Designing a minibinder against a bacterial GIY-YIG domain protein

The target is a GIY-YIG domain-containing protein from bacteria.

Target sequence: MNKGLYILKIRLKEGQEIAVGALGSAYFPSGLYVYVGSAQKGLKARIKRHLARHKRLFWHIDYLLEKAEVIGIESLAGSKEKECVLSQKFCHSGGKVVMKGFGASDCSCPTHLYYLGHPSSE

Starting binder: QVEIDFENMHVTIEVYEEDGVIRLNIELENKGSQKGSEKEIKKLLKYVEKELKAQGFSDEIIEDVKDMIYFFFSP

Folding the sequences together gives this model.
């Protein structure tokens, strides 16, 4: 699959202040996060870059992933327009916004990163 | 759902349909403090391929899964 939507499932072990490029700093509580993205081509290469440990800090997600780790990946077919729809599902499912505008520079969504809290089964 | 434990590498793989869309979900965990060696990762990929073929997954899905596993565990 060379284009589509993806969801990164992210764990931050310790709550901390994180500076996210020009977006500024915010407190990120410990726990689980989901990040929604898309690619028109090079979907696997995009995901590979997110998983890389040594990369230039460019996207907002790069700053979070310096402190946190990816623990899951989901991919699915969908257009760029569906990225915001997929992101909004997490908001409606109780996801919390930690930083407005995260990953959403060209989108009407408030954020593409949602905090889900602590896994109760862990 | 396919679940594989190999050394300190734990992988869960699920392919399902939701709202007419095929979704590929991969959960990944490195249980140790160190990354797997290239040999250990390649052995894991062989186990994953064998199991997914037995479950009837398409070659395209199997290759996508293997690539994501490699990307995650590779140093």
């Amino acid at each position: 699959m060379n284009k589509g939507l993806y969801i990164l499932k992210i764990r931050l072990k310790e709550g901390q202040e994180i500076a996210v490029g020009a977006l500024g700093s915010a407190y990120f509580p410990s726990g689980l996060y989901v990040y929604v993205g898309s690619a028109q081509k090079g979907l696997k290469a995009r995901i590979k870059r997110h998983l890389a440990r040594h990369k230039r800090l460019f996207w907002h997600i790069d700053y979070l992933l310096e402190k946190a780790e990816v623990i899951g990946i989901e991919s699915l077919a969908g257009s760029k327009e569906k990225e915001c729809v997929l992101s909004q599902k997490f908001c409606h499912s109780g996801g919390k916004v930690v930083m407005k505008g995260f990953g959403a520079s060209d989108c009407s969504c408030p954020t593409h990163l949602y905090y889900l809290g602590h896994p109760s089964s862990e | 759902q396919v679940e594989i434990d190999f050394e300190n590498m734990h992988v869960t793989i699920e392919v399902y349909e939701e709202d007419g869309v095929i979704r590929l979900n991969i959960e990944l965990e490195n249980k140790g403090s160190q990354k797997g060696s290239e040999k250990e990762i390649k052995k894991l990929l062989k186990y994953v391929e064998k199991e997914l073929k037995a479950q009837g997954f398409s070659d395209e899905i199997i290759e996508d899964v293997k690539d994501m596993i490699y990307f995650f565990f590779s140093p």

All structures and binding outcomes here come from computer prediction, and none has been measured.

If the binder takes on F72Y, its engagement with the target will likely be preserved. Phe72, in the binder's second helix, rests against target Leu51. Tyrosine keeps that contact and adds hydrogen bonds to target Glu69 and the backbone of Val70. These bring no clear gain, perhaps because polar groups must give up water to pair with each other. The starting design remains the template, the best design so far, on which each new variant is built.

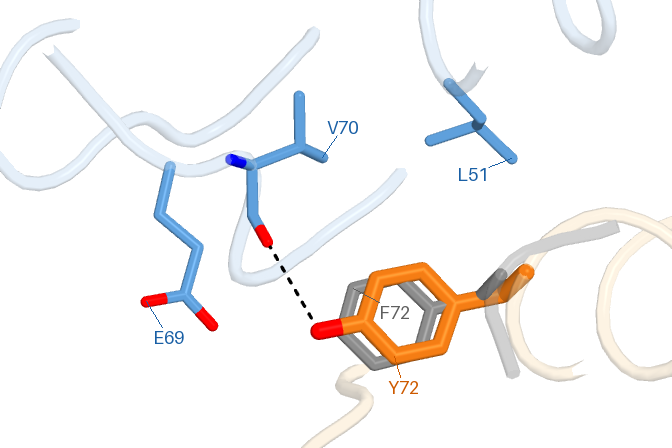
F72Y beside target Leu51, Glu69 and Val70, with the old side chain gray, the new one orange and target residues blue. The close-ups each come from a single predicted structure, whose polar contacts are dashed; a bond that most other predictions lack is treated as absent in the text.

For F71A, the binding outlook is likely positive. In the same helix, Phe71 lies against target Lys44 and Lys48, whereas alanine meets Lys48 and Leu51. Binder Glu60 loses a hydrogen bond to the backbone of target Met1, but binder Asp64 and Met68 now pack against Met1, and Asp67 against target Lys48. Removing the ring may let the helix settle more comfortably. Ala71 joins the template.

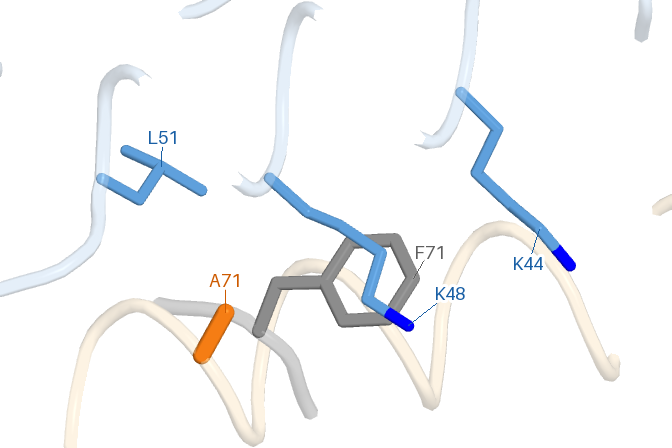
F71A with target Lys44, Lys48 and Leu51.

Computed against the template, A71L is negative for binding. Leucine touches the same target residues as alanine, Lys48 and Leu51, while binder Asp64 loses its hydrogen bond to the target Met1 backbone. Both phenylalanine and leucine fare worse than alanine, which suggests that this spot has little room. Ala71 stays.

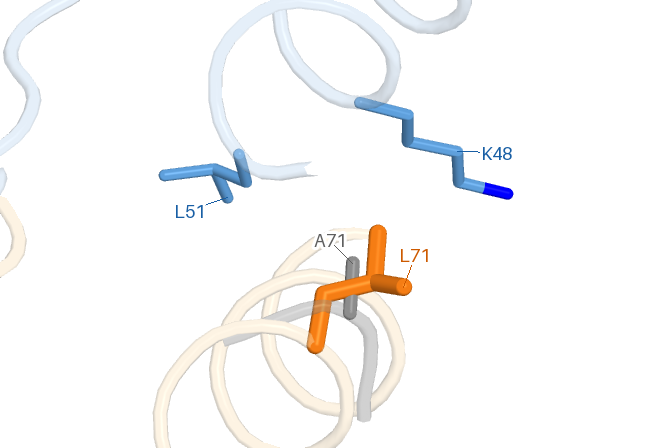
A71L with target Lys48 and Leu51.

With P75Q, the binder's engagement will likely be enhanced. Pro75, at the binder's C-terminus, only grazes target Arg53. Glutamine lies along target Ala52 and Arg53 and hydrogen-bonds to the Arg53 backbone, although binder Asp67 loses its packing against target Lys48. A flexible polar residue seems to anchor the chain end in a way proline does not. Gln75 is carried forward.

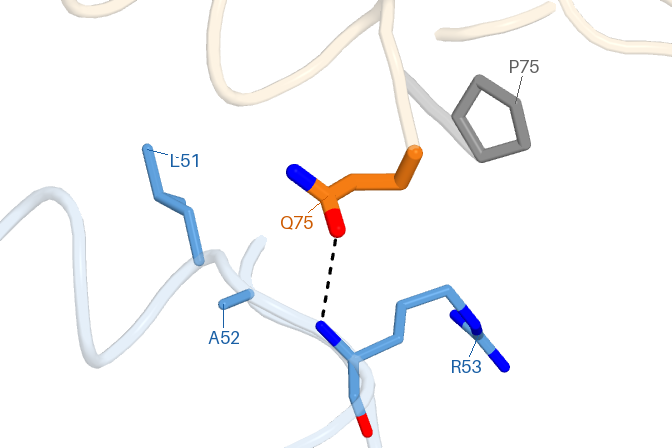
P75Q with target Leu51, Ala52 and Arg53.

The outlook for D67E is likely negative. Asp67, in the second helix, packs against target Lys44 and forms a salt bridge with it. The longer glutamate keeps both interactions and also pairs with target Lys48. However, binder Met68 leaves target Met1 and Ile73 for those lysines. The lost hydrophobic packing may cost more than an exposed salt bridge returns, and the template keeps Asp67.

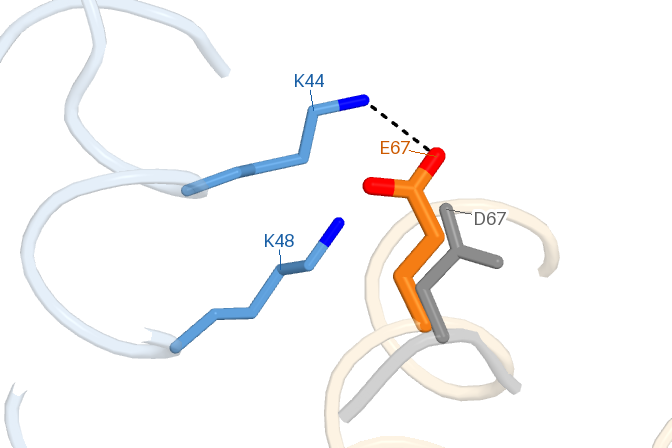
D67E with target Lys44 and Lys48.

Relative to the template, L24I is computed to be strongly negative for binding. Residue 24 sits in the binder's third strand, and its backbone hydrogen-bonds to that of target Ser75 in both designs. Elsewhere, binder Arg23 loses packing against target Glu74, and binder Asp64 and Met68 against target Met1. Isoleucine branches closer to the backbone than leucine, which may disturb how the strand and helix sit together. Leu24 is retained.

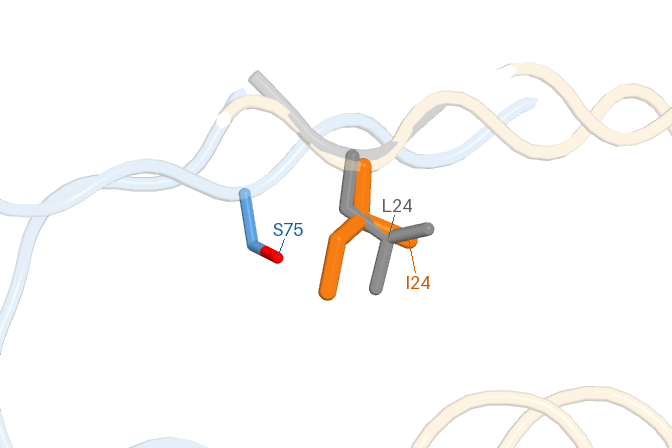
L24I with target Ser75.

If the binder takes on I22P, its engagement will likely improve. Ile22, early in the third strand, lightly brushes target Ser75, Leu76 and Ala77. Proline brushes just Ser75 and Leu76, and binder Arg23 stops packing against target Glu74. These contacts do not explain the gain, though proline might stiffen the start of the strand in a useful shape. Pro22 enters the template.

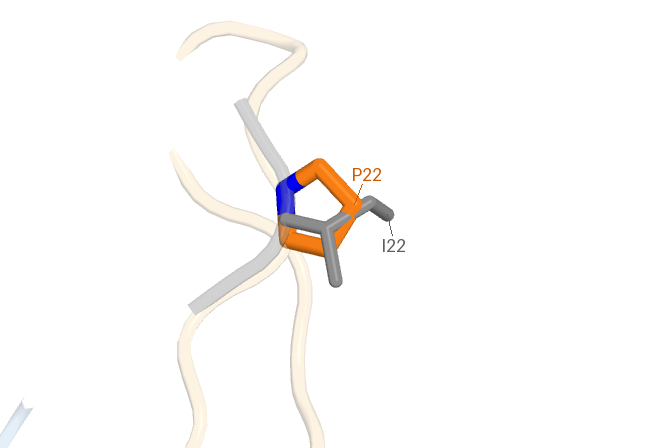
I22P, with no target residue near enough to be drawn.

K31R has a likely neutral binding outlook. Neither lysine nor arginine makes a lasting target contact from this binder loop, and the swap conserves the positive charge, so little changes for the interface. The template keeps Lys31.

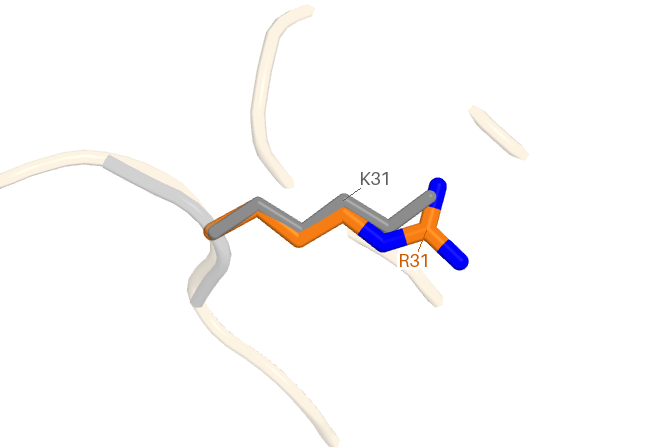
K31R, with no target residue close enough to show.

Q75M is computed to bind less well than the template. Methionine still lies against target Arg53, but the hydrogen bond that glutamine makes to its backbone is gone. Binder Asp67 regains packing against target Lys48, evidently without making up the difference. This points to the polar amide as the useful part of Gln75, which stays.

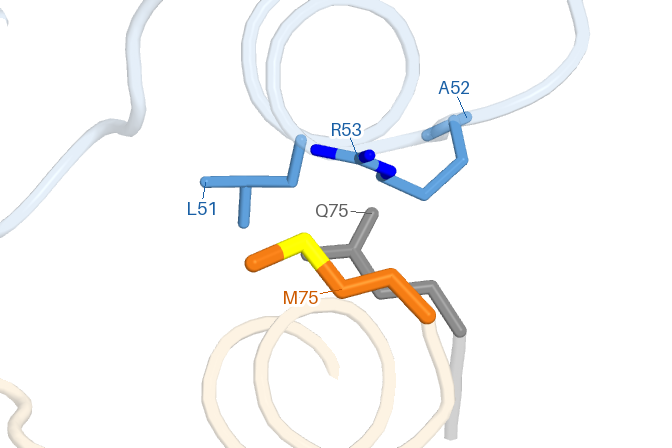
Q75M with target Leu51, Ala52 and Arg53.

With E27R, engagement will likely be impaired. Glu27, in the third strand, forms a salt bridge with target Lys9. Arginine puts a positive charge beside that lysine, and binder Asn25 also loses its hydrogen bond to it. Turning attraction into repulsion is the probable cause, and the swap is dropped.

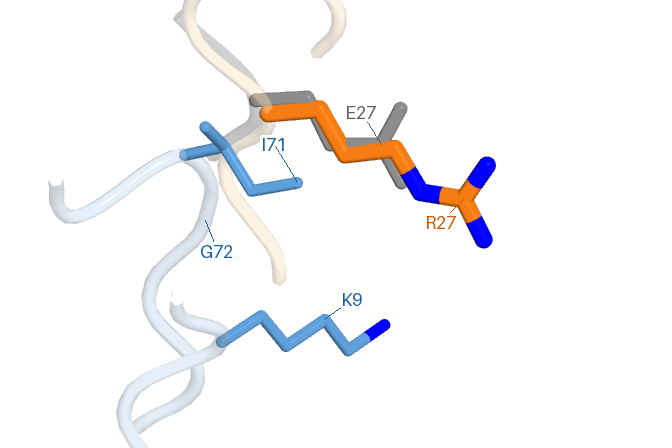
E27R with target Lys9, Ile71 and Gly72.

The binding outlook for E63F is likely negative. Glu63, in the second helix, has only a glancing contact with target Lys44, and phenylalanine does no more. Binder Asp67 shifts its packing from target Lys44 to Lys48, where it gains a salt bridge. The contacts offer no clear cause, but an exposed ring may be a poor substitute for an acid near these lysines. Glu63 remains.

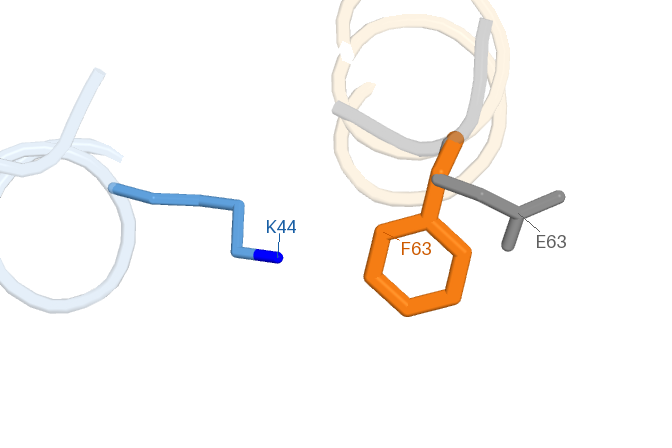
E63F with target Lys44.

Computed against the template, R23Y is sharply negative for binding. From the third strand, Arg23 forms a salt bridge with target Glu74 and lies across target Leu76. Tyrosine hydrogen-bonds to Glu74 and packs against it, but gives up the charge pairing and the Leu76 contact. Binder Tyr16 also loses its hold on Glu74, and binder Asp19 its salt bridge with target Lys89. Arginine appears to organize this whole polar network, and it is kept.

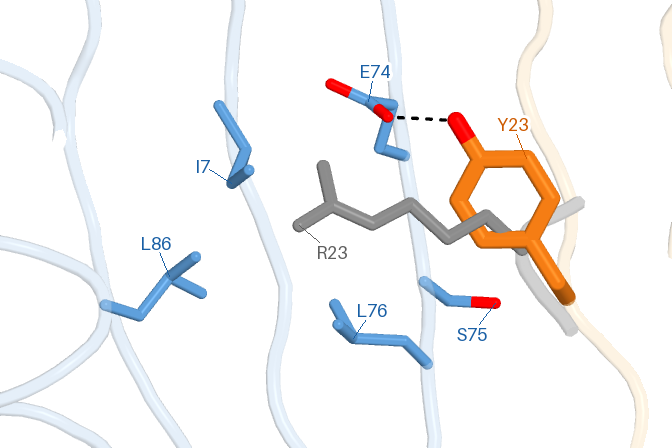
R23Y with target Ile7, Glu74, Ser75, Leu76 and Leu86.

If the binder takes on Q75L, its engagement will likely be severely impaired. Like methionine, leucine touches target Arg53 without the backbone hydrogen bond, strengthening the case for a polar residue here. The contacts do not show why leucine fares worse than methionine, though its branched shape may be less adaptable. Gln75 holds its place.

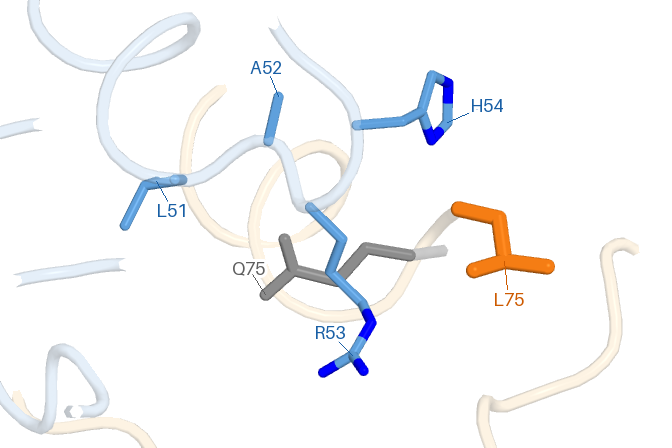
Q75L with target Leu51, Ala52, Arg53 and His54.

For I26M, the outlook is likely neutral. Residue 26, in the middle of the third strand, pairs its backbone with that of target Ile73 in either design. Methionine is hydrophobic, flexible and close to isoleucine in volume, so it probably fits without disturbing the pairing. With no clear gain, the template keeps Ile26.

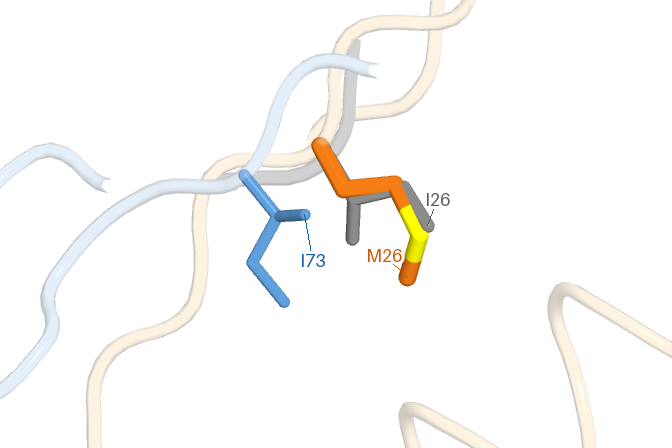
I26M with target Ile73.

The computed effect of E27D on binding is flat. Aspartate is shorter than glutamate but still forms the salt bridge with target Lys9. Taken with the arginine variant, this suggests that charge matters more than length here. Glu27 stays in the template.

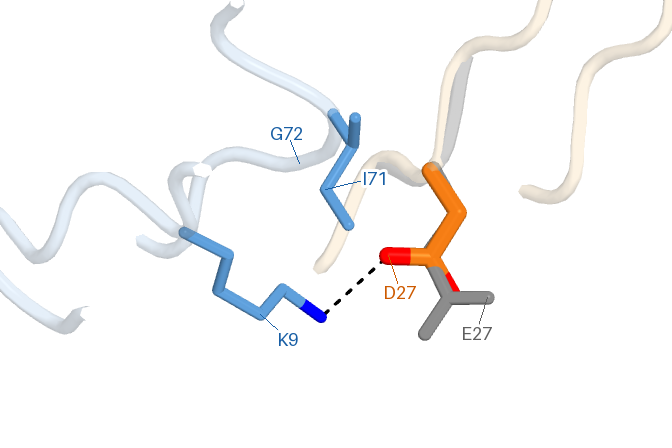
E27D with target Lys9, Ile71 and Gly72.

With I26Y, engagement will likely fall steeply. The backbone of residue 26 leaves target Ile73 and pairs with target Ser75, against which the tyrosine also packs. Binder Asp19 loses its salt bridge with target Lys89, and binder Val21 comes off target Leu76. The strand has apparently slipped out of register, perhaps because the ring cannot fit where isoleucine and methionine do. The swap is discarded.

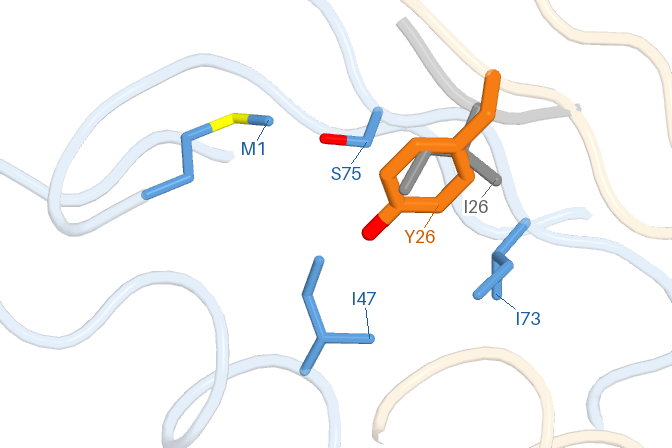
I26Y, with the old binder overlaid on the new pose, beside target Met1, Ile47, Ile73 and Ser75.

The binding outlook for L24K is likely very negative. The backbone bond to target Ser75 survives, but binder Tyr16 loses packing against target Glu74, and binder Asp67 and Met68 rearrange around target Lys44 and Lys48. Since uncharged isoleucine also fares badly, charge is unlikely to be the whole explanation. The position seems to need leucine's shape as well as its hydrophobicity, and Leu24 remains.

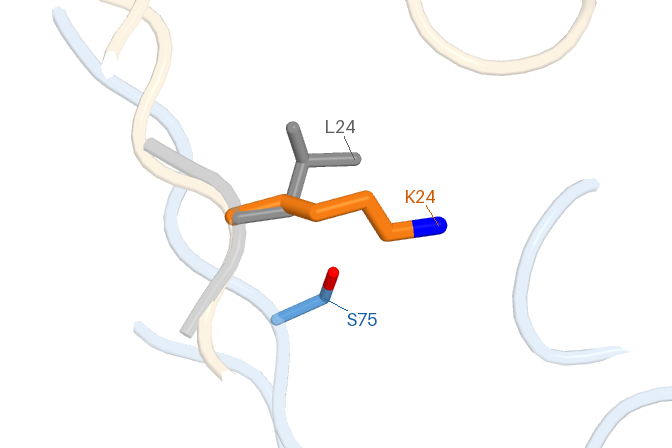
L24K with target Ser75.

Computed against the template, D64W is positive for binding. Asp64, in the second helix, touches target Met1 and Lys44 and forms a salt bridge with the lysine. Tryptophan gives up the salt bridge but spreads over target Met1, Leu43, Lys44 and Ile47. Binder Met68 gains packing against target Lys48, Gln75 reaches target Leu51, and Glu60 hydrogen-bonds to the target Met1 backbone. Covering this largely hydrophobic patch seems worth more than the charge pair, especially as binder Asp67 still pairs with Lys44. Trp64 joins the template.

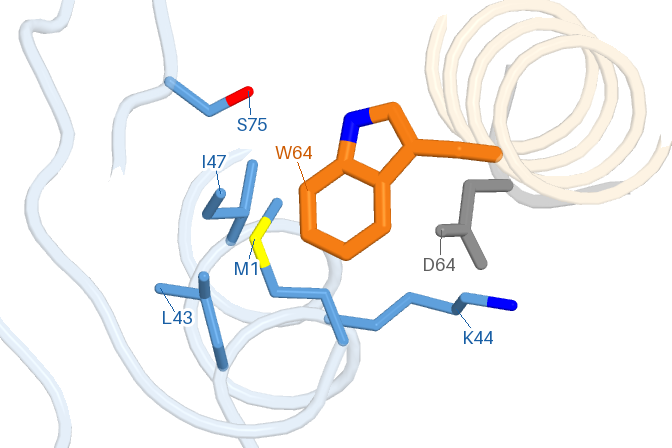
D64W with target Met1, Leu43, Lys44, Ile47 and Ser75.

The best design overall carries I22P/D64W/F71A/P75Q. It is predicted to bind far better than the starting design, with a confidently modelled interface.

Final binder: QVEIDFENMHVTIEVYEEDGVPRLNIELENKGSQKGSEKEIKKLLKYVEKELKAQGFSDEIIEWVKDMIYAFFSQ

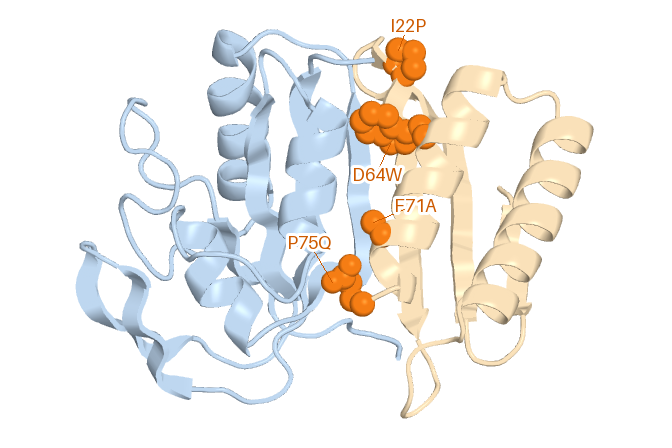
The final complex, with the target pale blue, the binder pale orange and side chains that differ from the start as orange spheres.

The predictions favor a binder whose third strand runs along the target's, with the backbones of Leu24, Ile26 and Leu28 paired to target Ser75, Ile73 and Ile71, respectively. Position 24 does best with leucine, position 26 accepts isoleucine or methionine, and proline helps at 22 for reasons that remain unclear. The strand's charges should complement the target's, with arginine at 23 facing target Glu74 and either acid at 27 facing target Lys9. Binder Tyr16, Asp19 and Asn25 complete this polar network.

Along the second helix, the predictions favor a large aromatic side chain at 64 over target Met1, Leu43 and Ile47, aspartate at 67 beside target Lys44, and a small residue at 71. Binder Met68 supplies hydrophobic packing, and either phenylalanine or tyrosine serves at 72 against target Leu51. At 75, they favor glutamine, which hydrogen-bonds to the target Arg53 backbone. The choices to avoid are isoleucine or lysine at 24, tyrosine at 23 or 26, positive charge at 27, phenylalanine at 63, a longer acid at 67, bulk at 71 and hydrophobic side chains at 75.